Target, an ANTAR domain-containing protein from Terrabacter: MSQRRASVSESQPARVPEPGPADKAGQPERFPPETTEGYLLDALERLDASEMRAENLTHALAHSRTIGAAIGVLMAMRKVTQDEAFDQLREASMAQNRKLHVIAAEVVERGSL

Starting nanobody (VHH): EVQLVESGGGLVQAGGSLRLSCAASGFTFSIYYMDWYRQAPGKQRVVVASIKSDGSTYYSNSVKGRFTISRDNAKNTVYLQMNSLKPEDTAVYYCAAFGLSLEGWFGGGYWGQGTQVTVSS

Folding the sequences together gives this model.
Amino acid sequence: MSQRRASVSESQPARVPEPGPADKAGQPERFPPETTEGYLLDALERLDASEMRAENLTHALAHSRTIGAAIGVLMAMRKVTQDEAFDQLREASMAQNRKLHVIAAEVVERGSL
Amino acid sequence: EVQLVESGGGLVQAGGSLRLSCAASGFTFSIYYMDWYRQAPGKQRVVVASIKSDGSTYYSNSVKGRFTISRDNAKNTVYLQMNSLKPEDTAVYYCAAFGLSLEGWFGGGYWGQGTQVTVSS
Repeated sequence: MSQRRASVSESQPARVPEPGPADKAGQPERFPPETTEGYLLDALERLDASEMRAENLTHALAHSRTIGAAIGVLMAMRKVTQDEAFDQLREASMAQNRKLHVIAAEVVERGSL
Repeated sequence: EVQLVESGGGLVQAGGSLRLSCAASGFTFSIYYMDWYRQAPGKQRVVVASIKSDGSTYYSNSVKGRFTISRDNAKNTVYLQMNSLKPEDTAVYYCAAFGLSLEGWFGGGYWGQGTQVTVSS
């Protein structure tokens, strides 16, 4: 009996993909605000909050570069892994009650803890 | 907005046990290293135990075998189980969070106000 590659056939089950979600249709998720002015004011507030988050991330990036440099200095000078260098920075931060990026800046300047 | 709140400290007799908890909020807990530090009177804060985001742990030699650090990322909580307590374990215990992610470098580390553990002989 020959095997049929023609199982063939044919009709793939035409699974209708769900087109636009009829169930999104259970409710119109796109309701506008009560007024056009109210909607615009809400959008502007969200934009301002987003800009604030972006500024905070920019400051975080600057501190991260300093911390990364300090890790590199400690890895080279003490022949330790990245995790071990980070351990040393954290211990110094907690022992001195000082922020990690401040300790890191001193490491970069002095070449050591 | 970042908060770390330690609890579970108290007075216990030598040989006893305590479990400390640290509830965290205001950051992505699952990607942070969580540490316990302690500060005995007149001393600097020193590390007791650490648990990384991947679950690997570290213990200082003075507590290894007696203390166990664990984390529950679903509850944003880190724990310190302290067994076979000694008077030398008397200290204020601090929970600290440090991140290796972009956000963690920004924060430079966070720590709570501490919880007192007193072990009487």

The site was a mostly helical surface of the target, with nonpolar side chains (F86, M94, L100) beside charged ones (D83, R90). All structures and binding effects described here came from computational prediction, and none was measured. Residues are numbered sequentially along each chain, not by an antibody scheme.

In the starting design, which served as the first lead, the binder's CDR1 placed Y33 against target F86 and paired D35 with target R90, while K52 in CDR2 formed a salt bridge with target D83. CDR3 covered target A60, I67, F86, R90, M94 and L100. The binder's framework also took part, with Y37, Q44, R45 and W111 gathered around target M94, A95 and N97.

The first mutant, F98Y in the binder's CDR3, was predicted to be damaging. The phenylalanine had sat among target F86, R90, M94 and L100, whereas the tyrosine version could not be placed reliably on the target. Tyrosine adds only a hydroxyl, so this largely nonpolar pocket may have lacked the room or a hydrogen-bond partner for it.

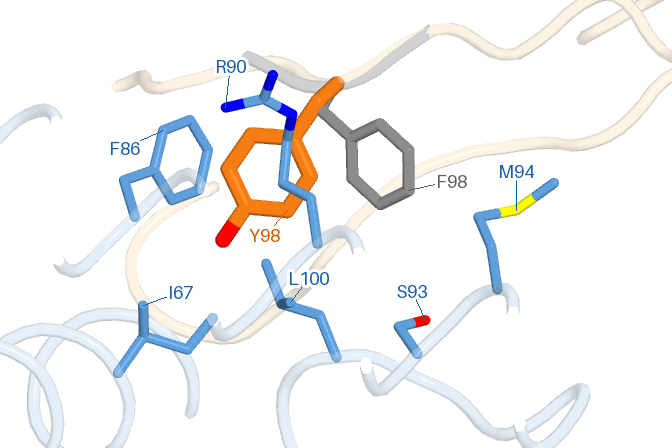
F98Y overlaid on the earlier pose, with the old side chain in gray, the new one in orange, and target residues including F86, R90, M94 and L100 in blue. In every panel, a dashed line is a polar contact in that particular model; the text counts only contacts that most of the models share.

Combining S50E in CDR2 with F98P was also predicted to be damaging. Binder S50 had only grazed target R90, and the mutant had no dependable pose to show whether glutamate could reach that arginine. Proline removes the aromatic ring and constrains the backbone, a plausible cost, although the two mutations were not separated.

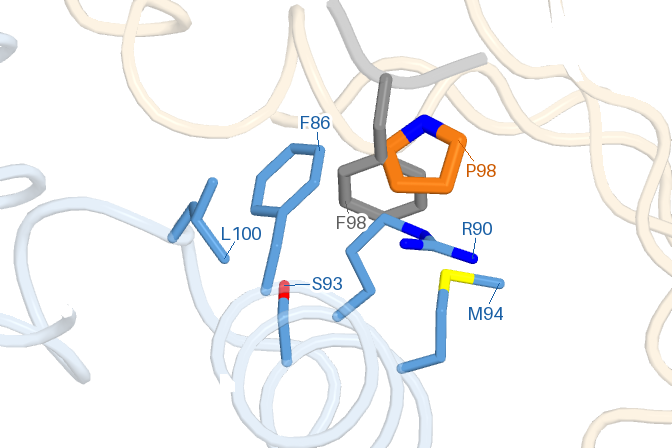
F98P superimposed on the earlier pose, among target F86, R90, M94 and L100.

D35T in CDR1, together with G99S in CDR3, was predicted to be severely damaging. No convincing complex emerged. Threonine lacks the charge that had paired binder D35 with target R90, which may account for part of the loss. Binder G99 had made no stable contact, so any cost there might have come through the shape of the loop.

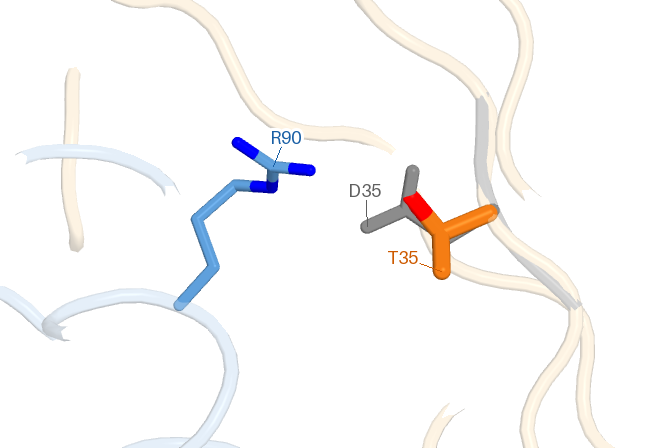
D35T beside target R90, overlaid on the earlier pose.

A mutant carrying F106W and G108K, both in CDR3, was predicted to be damaging. Binder F106 had rested on target A60, and binder G108 had shared a backbone-to-backbone hydrogen bond with target L100. The mutant's placement was uncertain. A bulkier ring, or a lysine where the two backbones approached closely, could have disturbed the fit.

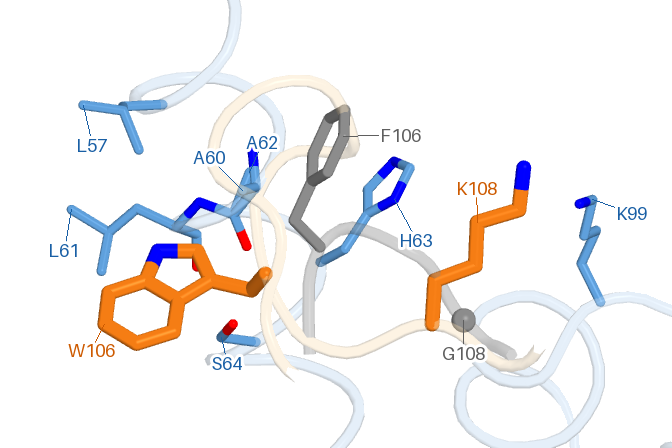
F106W and G108K on the earlier pose, near target A60, H63, S64 and K99.

The CDR3 pair G99A and G109Y was predicted to be highly damaging. Neither glycine had offered much direct contact, with only binder G109 brushing target K99, and the mutant gave no reliable pose. Lost contacts therefore did not explain the result, though the added side chains might have reshaped the loop.

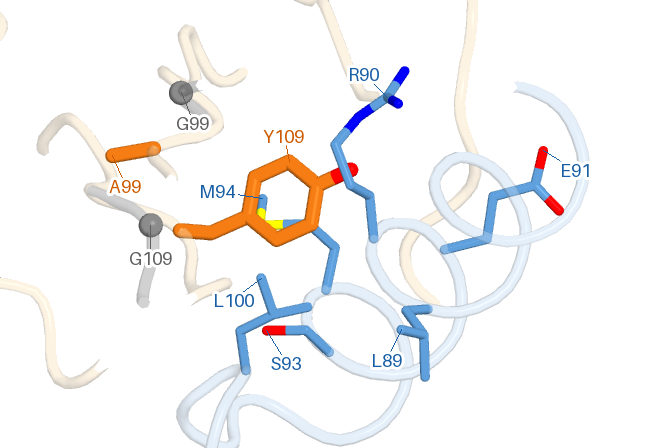
G99A and G109Y laid over the earlier pose, with target R90, S93, M94 and L100.

Y58K, in CDR2, was predicted to be advantageous. The tyrosine had no consistent partner on the target, but the lysine formed a salt bridge with target D87. That aspartate lay about one helical turn from target D83, already paired with binder K52, so a second long, positive side chain appeared to suit this acidic stretch. This mutant became the current lead.

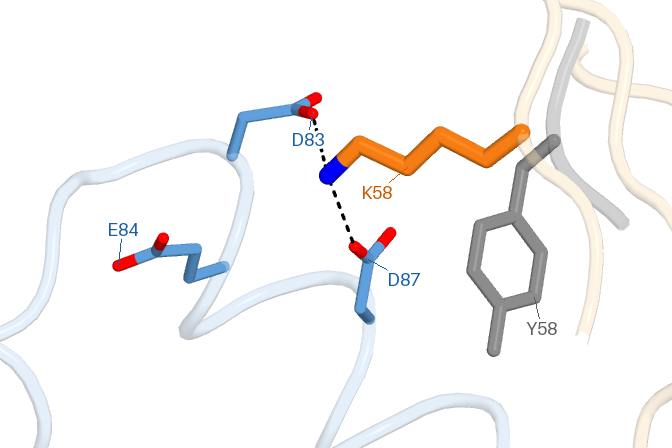
Y58K with target D83, E84 and D87.

Made on the lead containing K58, F98Y was again predicted to be damaging. Here binder F98 had contacted target R90, M94 and L100, and the tyrosine once more left the complex poorly defined. The added salt bridge evidently did not make the hydroxyl acceptable.

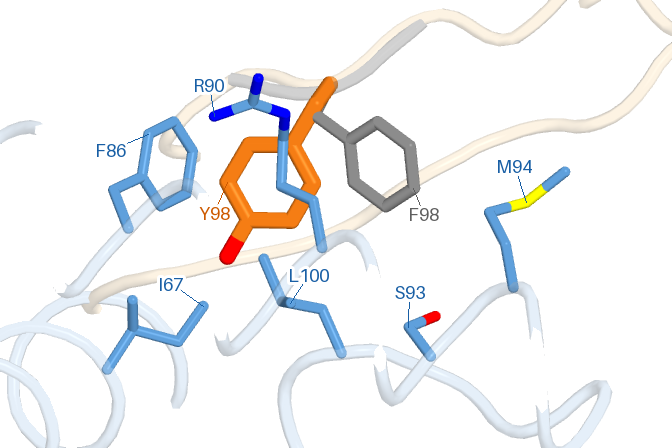
F98Y overlaid on the earlier pose, surrounded by target I67, F86, R90, M94 and L100.

At the same position, F98V was predicted to be severely damaging. No trustworthy pose replaced the ring's packing against target R90, M94 and L100. Valine is nonpolar but short and branched, which suggested that hydrophobicity alone was insufficient and that the pocket needed the reach or flat shape of phenylalanine.

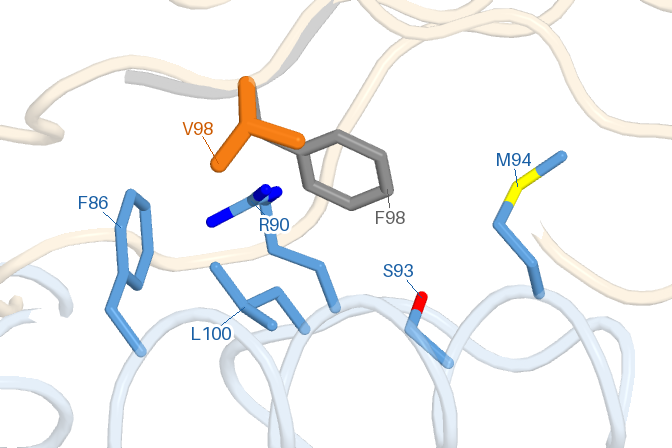
F98V set on the earlier pose, with target F86, R90, M94 and L100.

Introducing G99M and L102W into CDR3 was predicted to be damaging. In the current lead, binder G99 had lightly touched target F86, while binder L102 had no lasting contact. Both replacements added nonpolar bulk, yet the mutant could not be positioned with confidence. The sparse original contacts gave no clear explanation.

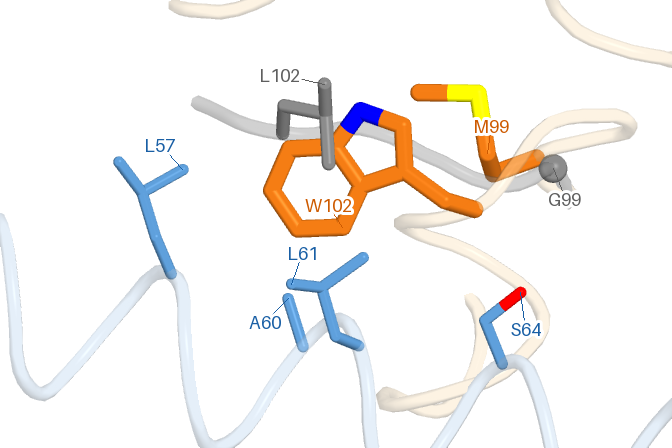
G99M and L102W superimposed on the earlier pose, with target L57, A60, L61 and S64.

The single CDR3 mutation G109F was predicted to be damaging. Where glycine had just reached target L100, phenylalanine lay against target M94, N97 and R98. However, the binder shifted: its Q44 left target A95, and its R45 lost both packing against target M94 and a hydrogen bond to that residue's backbone. The ring's new contacts seemed to come at the expense of more useful framework ones.

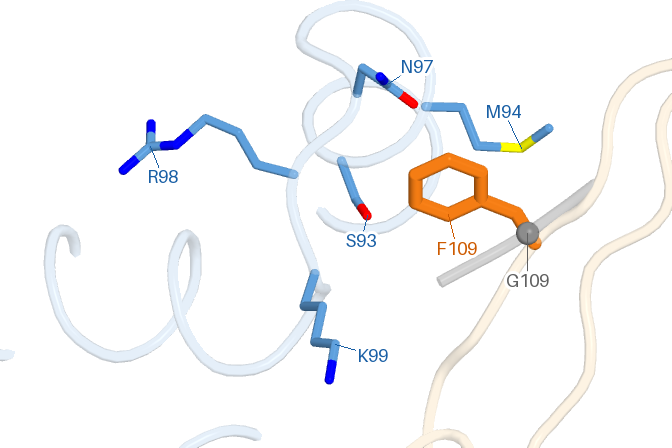
G109F near target M94, N97 and R98, with the old binder laid onto the new pose.

Y33E in CDR1 plus G107A in CDR3 was predicted to be strongly damaging. Binder Y33 had hydrogen-bonded to target D83 and leaned on target F86 and R90, while binder G107 had skimmed target I67, L100 and H101. The mutant had no credible pose. Glutamate would remove the aromatic surface and bring negative charge near target D83, a likely penalty, though its share was not isolated.

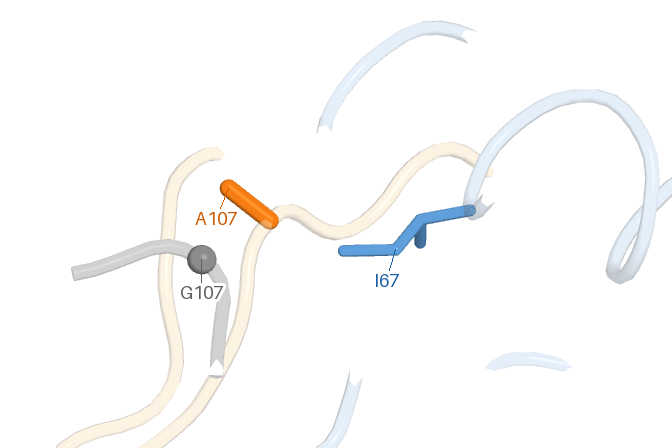
G107A beside target I67, overlaid on the earlier pose.

Together, W105F and G107L in CDR3 were predicted to be advantageous. Binder position 105 exchanged faint contact with target A60 and H63 for faint contact with target S64, and L107 kept none of the glycine's marginal contacts. The gain appeared between them: the pose shifted, and binder F106 settled against target S64 and I67, with a hydrogen bond from its backbone to that serine. The pair may thus have acted by repositioning a neighbor. Both mutations joined Y58K in the current lead.

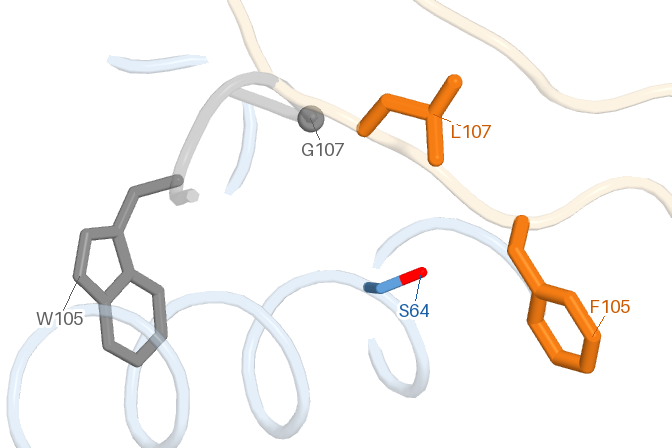
W105F and G107L near target S64, with the old binder superimposed on the new pose.

The mutant combining S50N in CDR2 with F98L was predicted to be very damaging. Binder S50 had been at the fringe of target R90, and binder F98 had nestled among target F86, R90, M94 and L100. No reliable arrangement was found afterward. Leucine may have filled the pocket less well than a flat ring, but the asparagine could also have contributed.

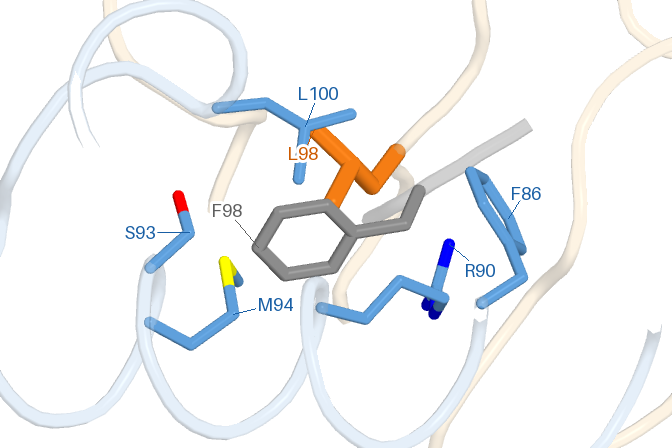
F98L with target F86, R90, S93, M94 and L100.

Pairing K52R in CDR2 with G99M was predicted to be severely damaging. Binder K52 had formed the salt bridge to target D83, and binder G99 had grazed target F86, but the mutant's pose was unresolved. Arginine keeps the charge with a different geometry, while methionine could have crowded the loop beside binder F98. Either might have been responsible.

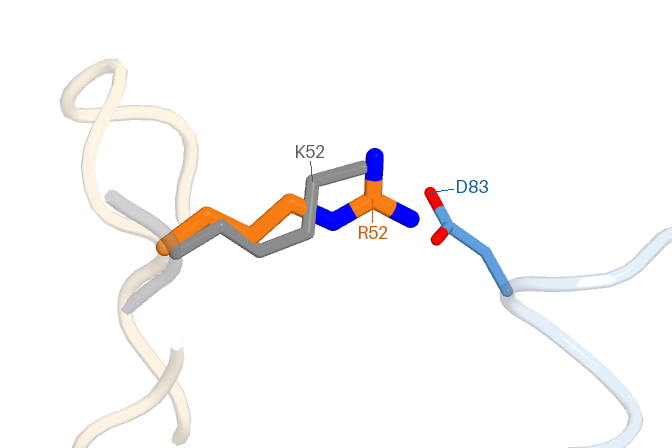
K52R and target D83, shown on the earlier pose.

On its own, F98R was predicted to be highly damaging. The ring's contacts with target F86, R90, M94 and L100 gave way to an uncertain complex. Arginine would put a positive charge among nonpolar side chains and next to target R90, so both charge burial and repulsion probably worked against it.

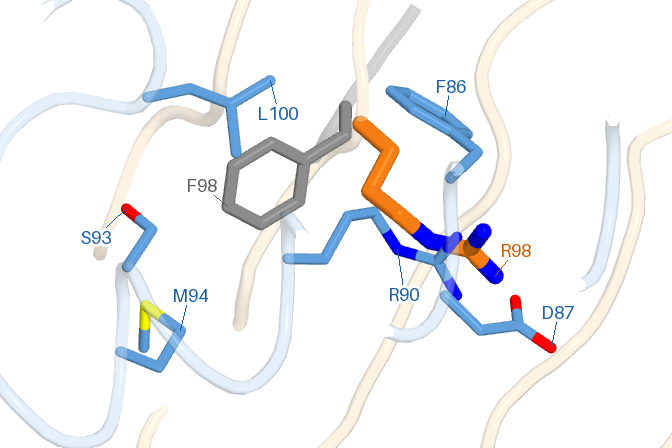
F98R laid over the earlier pose, among target F86, D87, R90, M94 and L100.

The CDR3 mutations F105I and G109D were jointly predicted to be advantageous. Binder I105, like the phenylalanine, only brushed target S64. Binder G109 had no steady partner in this lead, whereas D109 made a salt bridge and a backbone hydrogen bond with target K99, plus a hydrogen bond to the backbone of target L100. Binder W111 gained packing against target N97, while binder F106 lost contact with target F86. A small acid facing a lysine and an accessible backbone seemed the likelier source of the benefit, but it was not tested alone. Both mutations were carried forward.

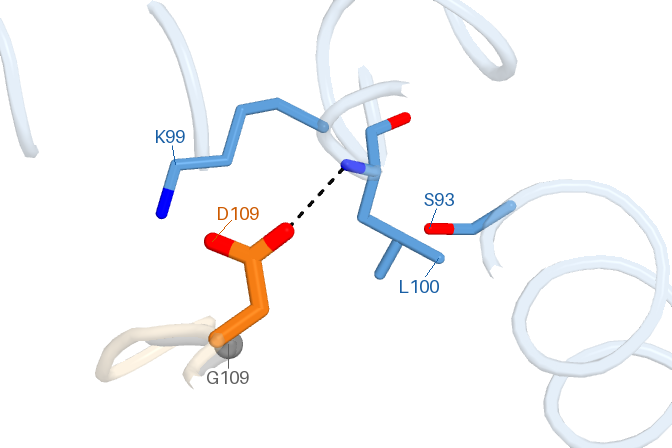
G109D with target S93, K99 and L100.

Making D35N in the binder's CDR1 and L100K in its CDR3 was predicted to be strongly damaging. N35 hydrogen-bonded to target R90 and touched target M94, but the salt bridge was gone. Binder K100 lay against target F86, as the leucine had. Elsewhere, binder Y33 lost its hydrogen bond to target D83, and binder R45 and F98 lost packing against target M94 and F86, respectively. New contacts from binder V47 to target M94 and binder F98 to target S93 did not compensate. Removing an acid and adding a base near target R90 may have upset the charge balance.

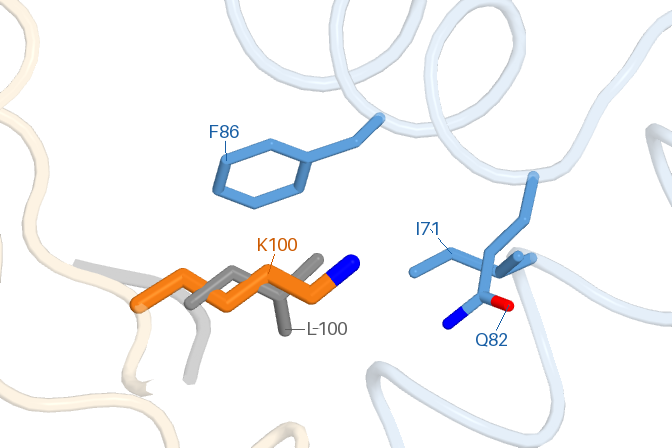
Binder L100K with target I71, Q82 and F86.

The best design overall carried Y58K, W105I, G107L and G109D. Relative to the start, this set was predicted to be highly advantageous, although the modelled interface was only moderately confident.

Final nanobody: EVQLVESGGGLVQAGGSLRLSCAASGFTFSIYYMDWYRQAPGKQRVVVASIKSDGSTKYSNSVKGRFTISRDNAKNTVYLQMNSLKPEDTAVYYCAAFGLSLEGIFLGDYWGQGTQVTVSS

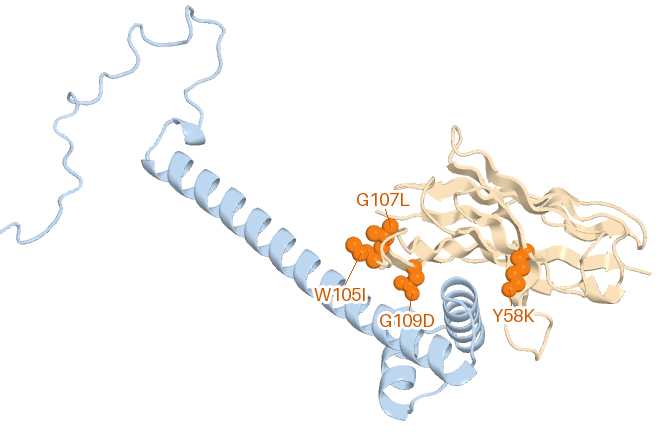
The whole final complex, with the target in pale blue, the binder in pale orange and the side chains that differ from the start as orange spheres.

Taken together, the predictions favored a nonpolar center bordered by matched charges. The center called for phenylalanine at binder position 98, among target F86, R90, M94 and L100. Binder Y33 and L100 added cover over target F86, and binder Y37, R45, A96 and W111 surrounded target M94. Around this center, the favored pattern was lysine at binder 52 and 58 for target D83 and D87, and aspartate at binder 35 and 109 for target R90 and K99. Binder F106 lay against target S64 and I67, flanked by nonpolar residues that made little contact themselves.

The predictions argued against making binder F98 smaller, more polar or charged, and against an aromatic ring at binder 109. Mutants that neutralized binder D35, made Y33 acidic or replaced G99 also fared poorly, though always alongside a second mutation. They favored keeping those residues and the framework contacts intact, while giving unpaired charges at the edge of the site an oppositely charged partner.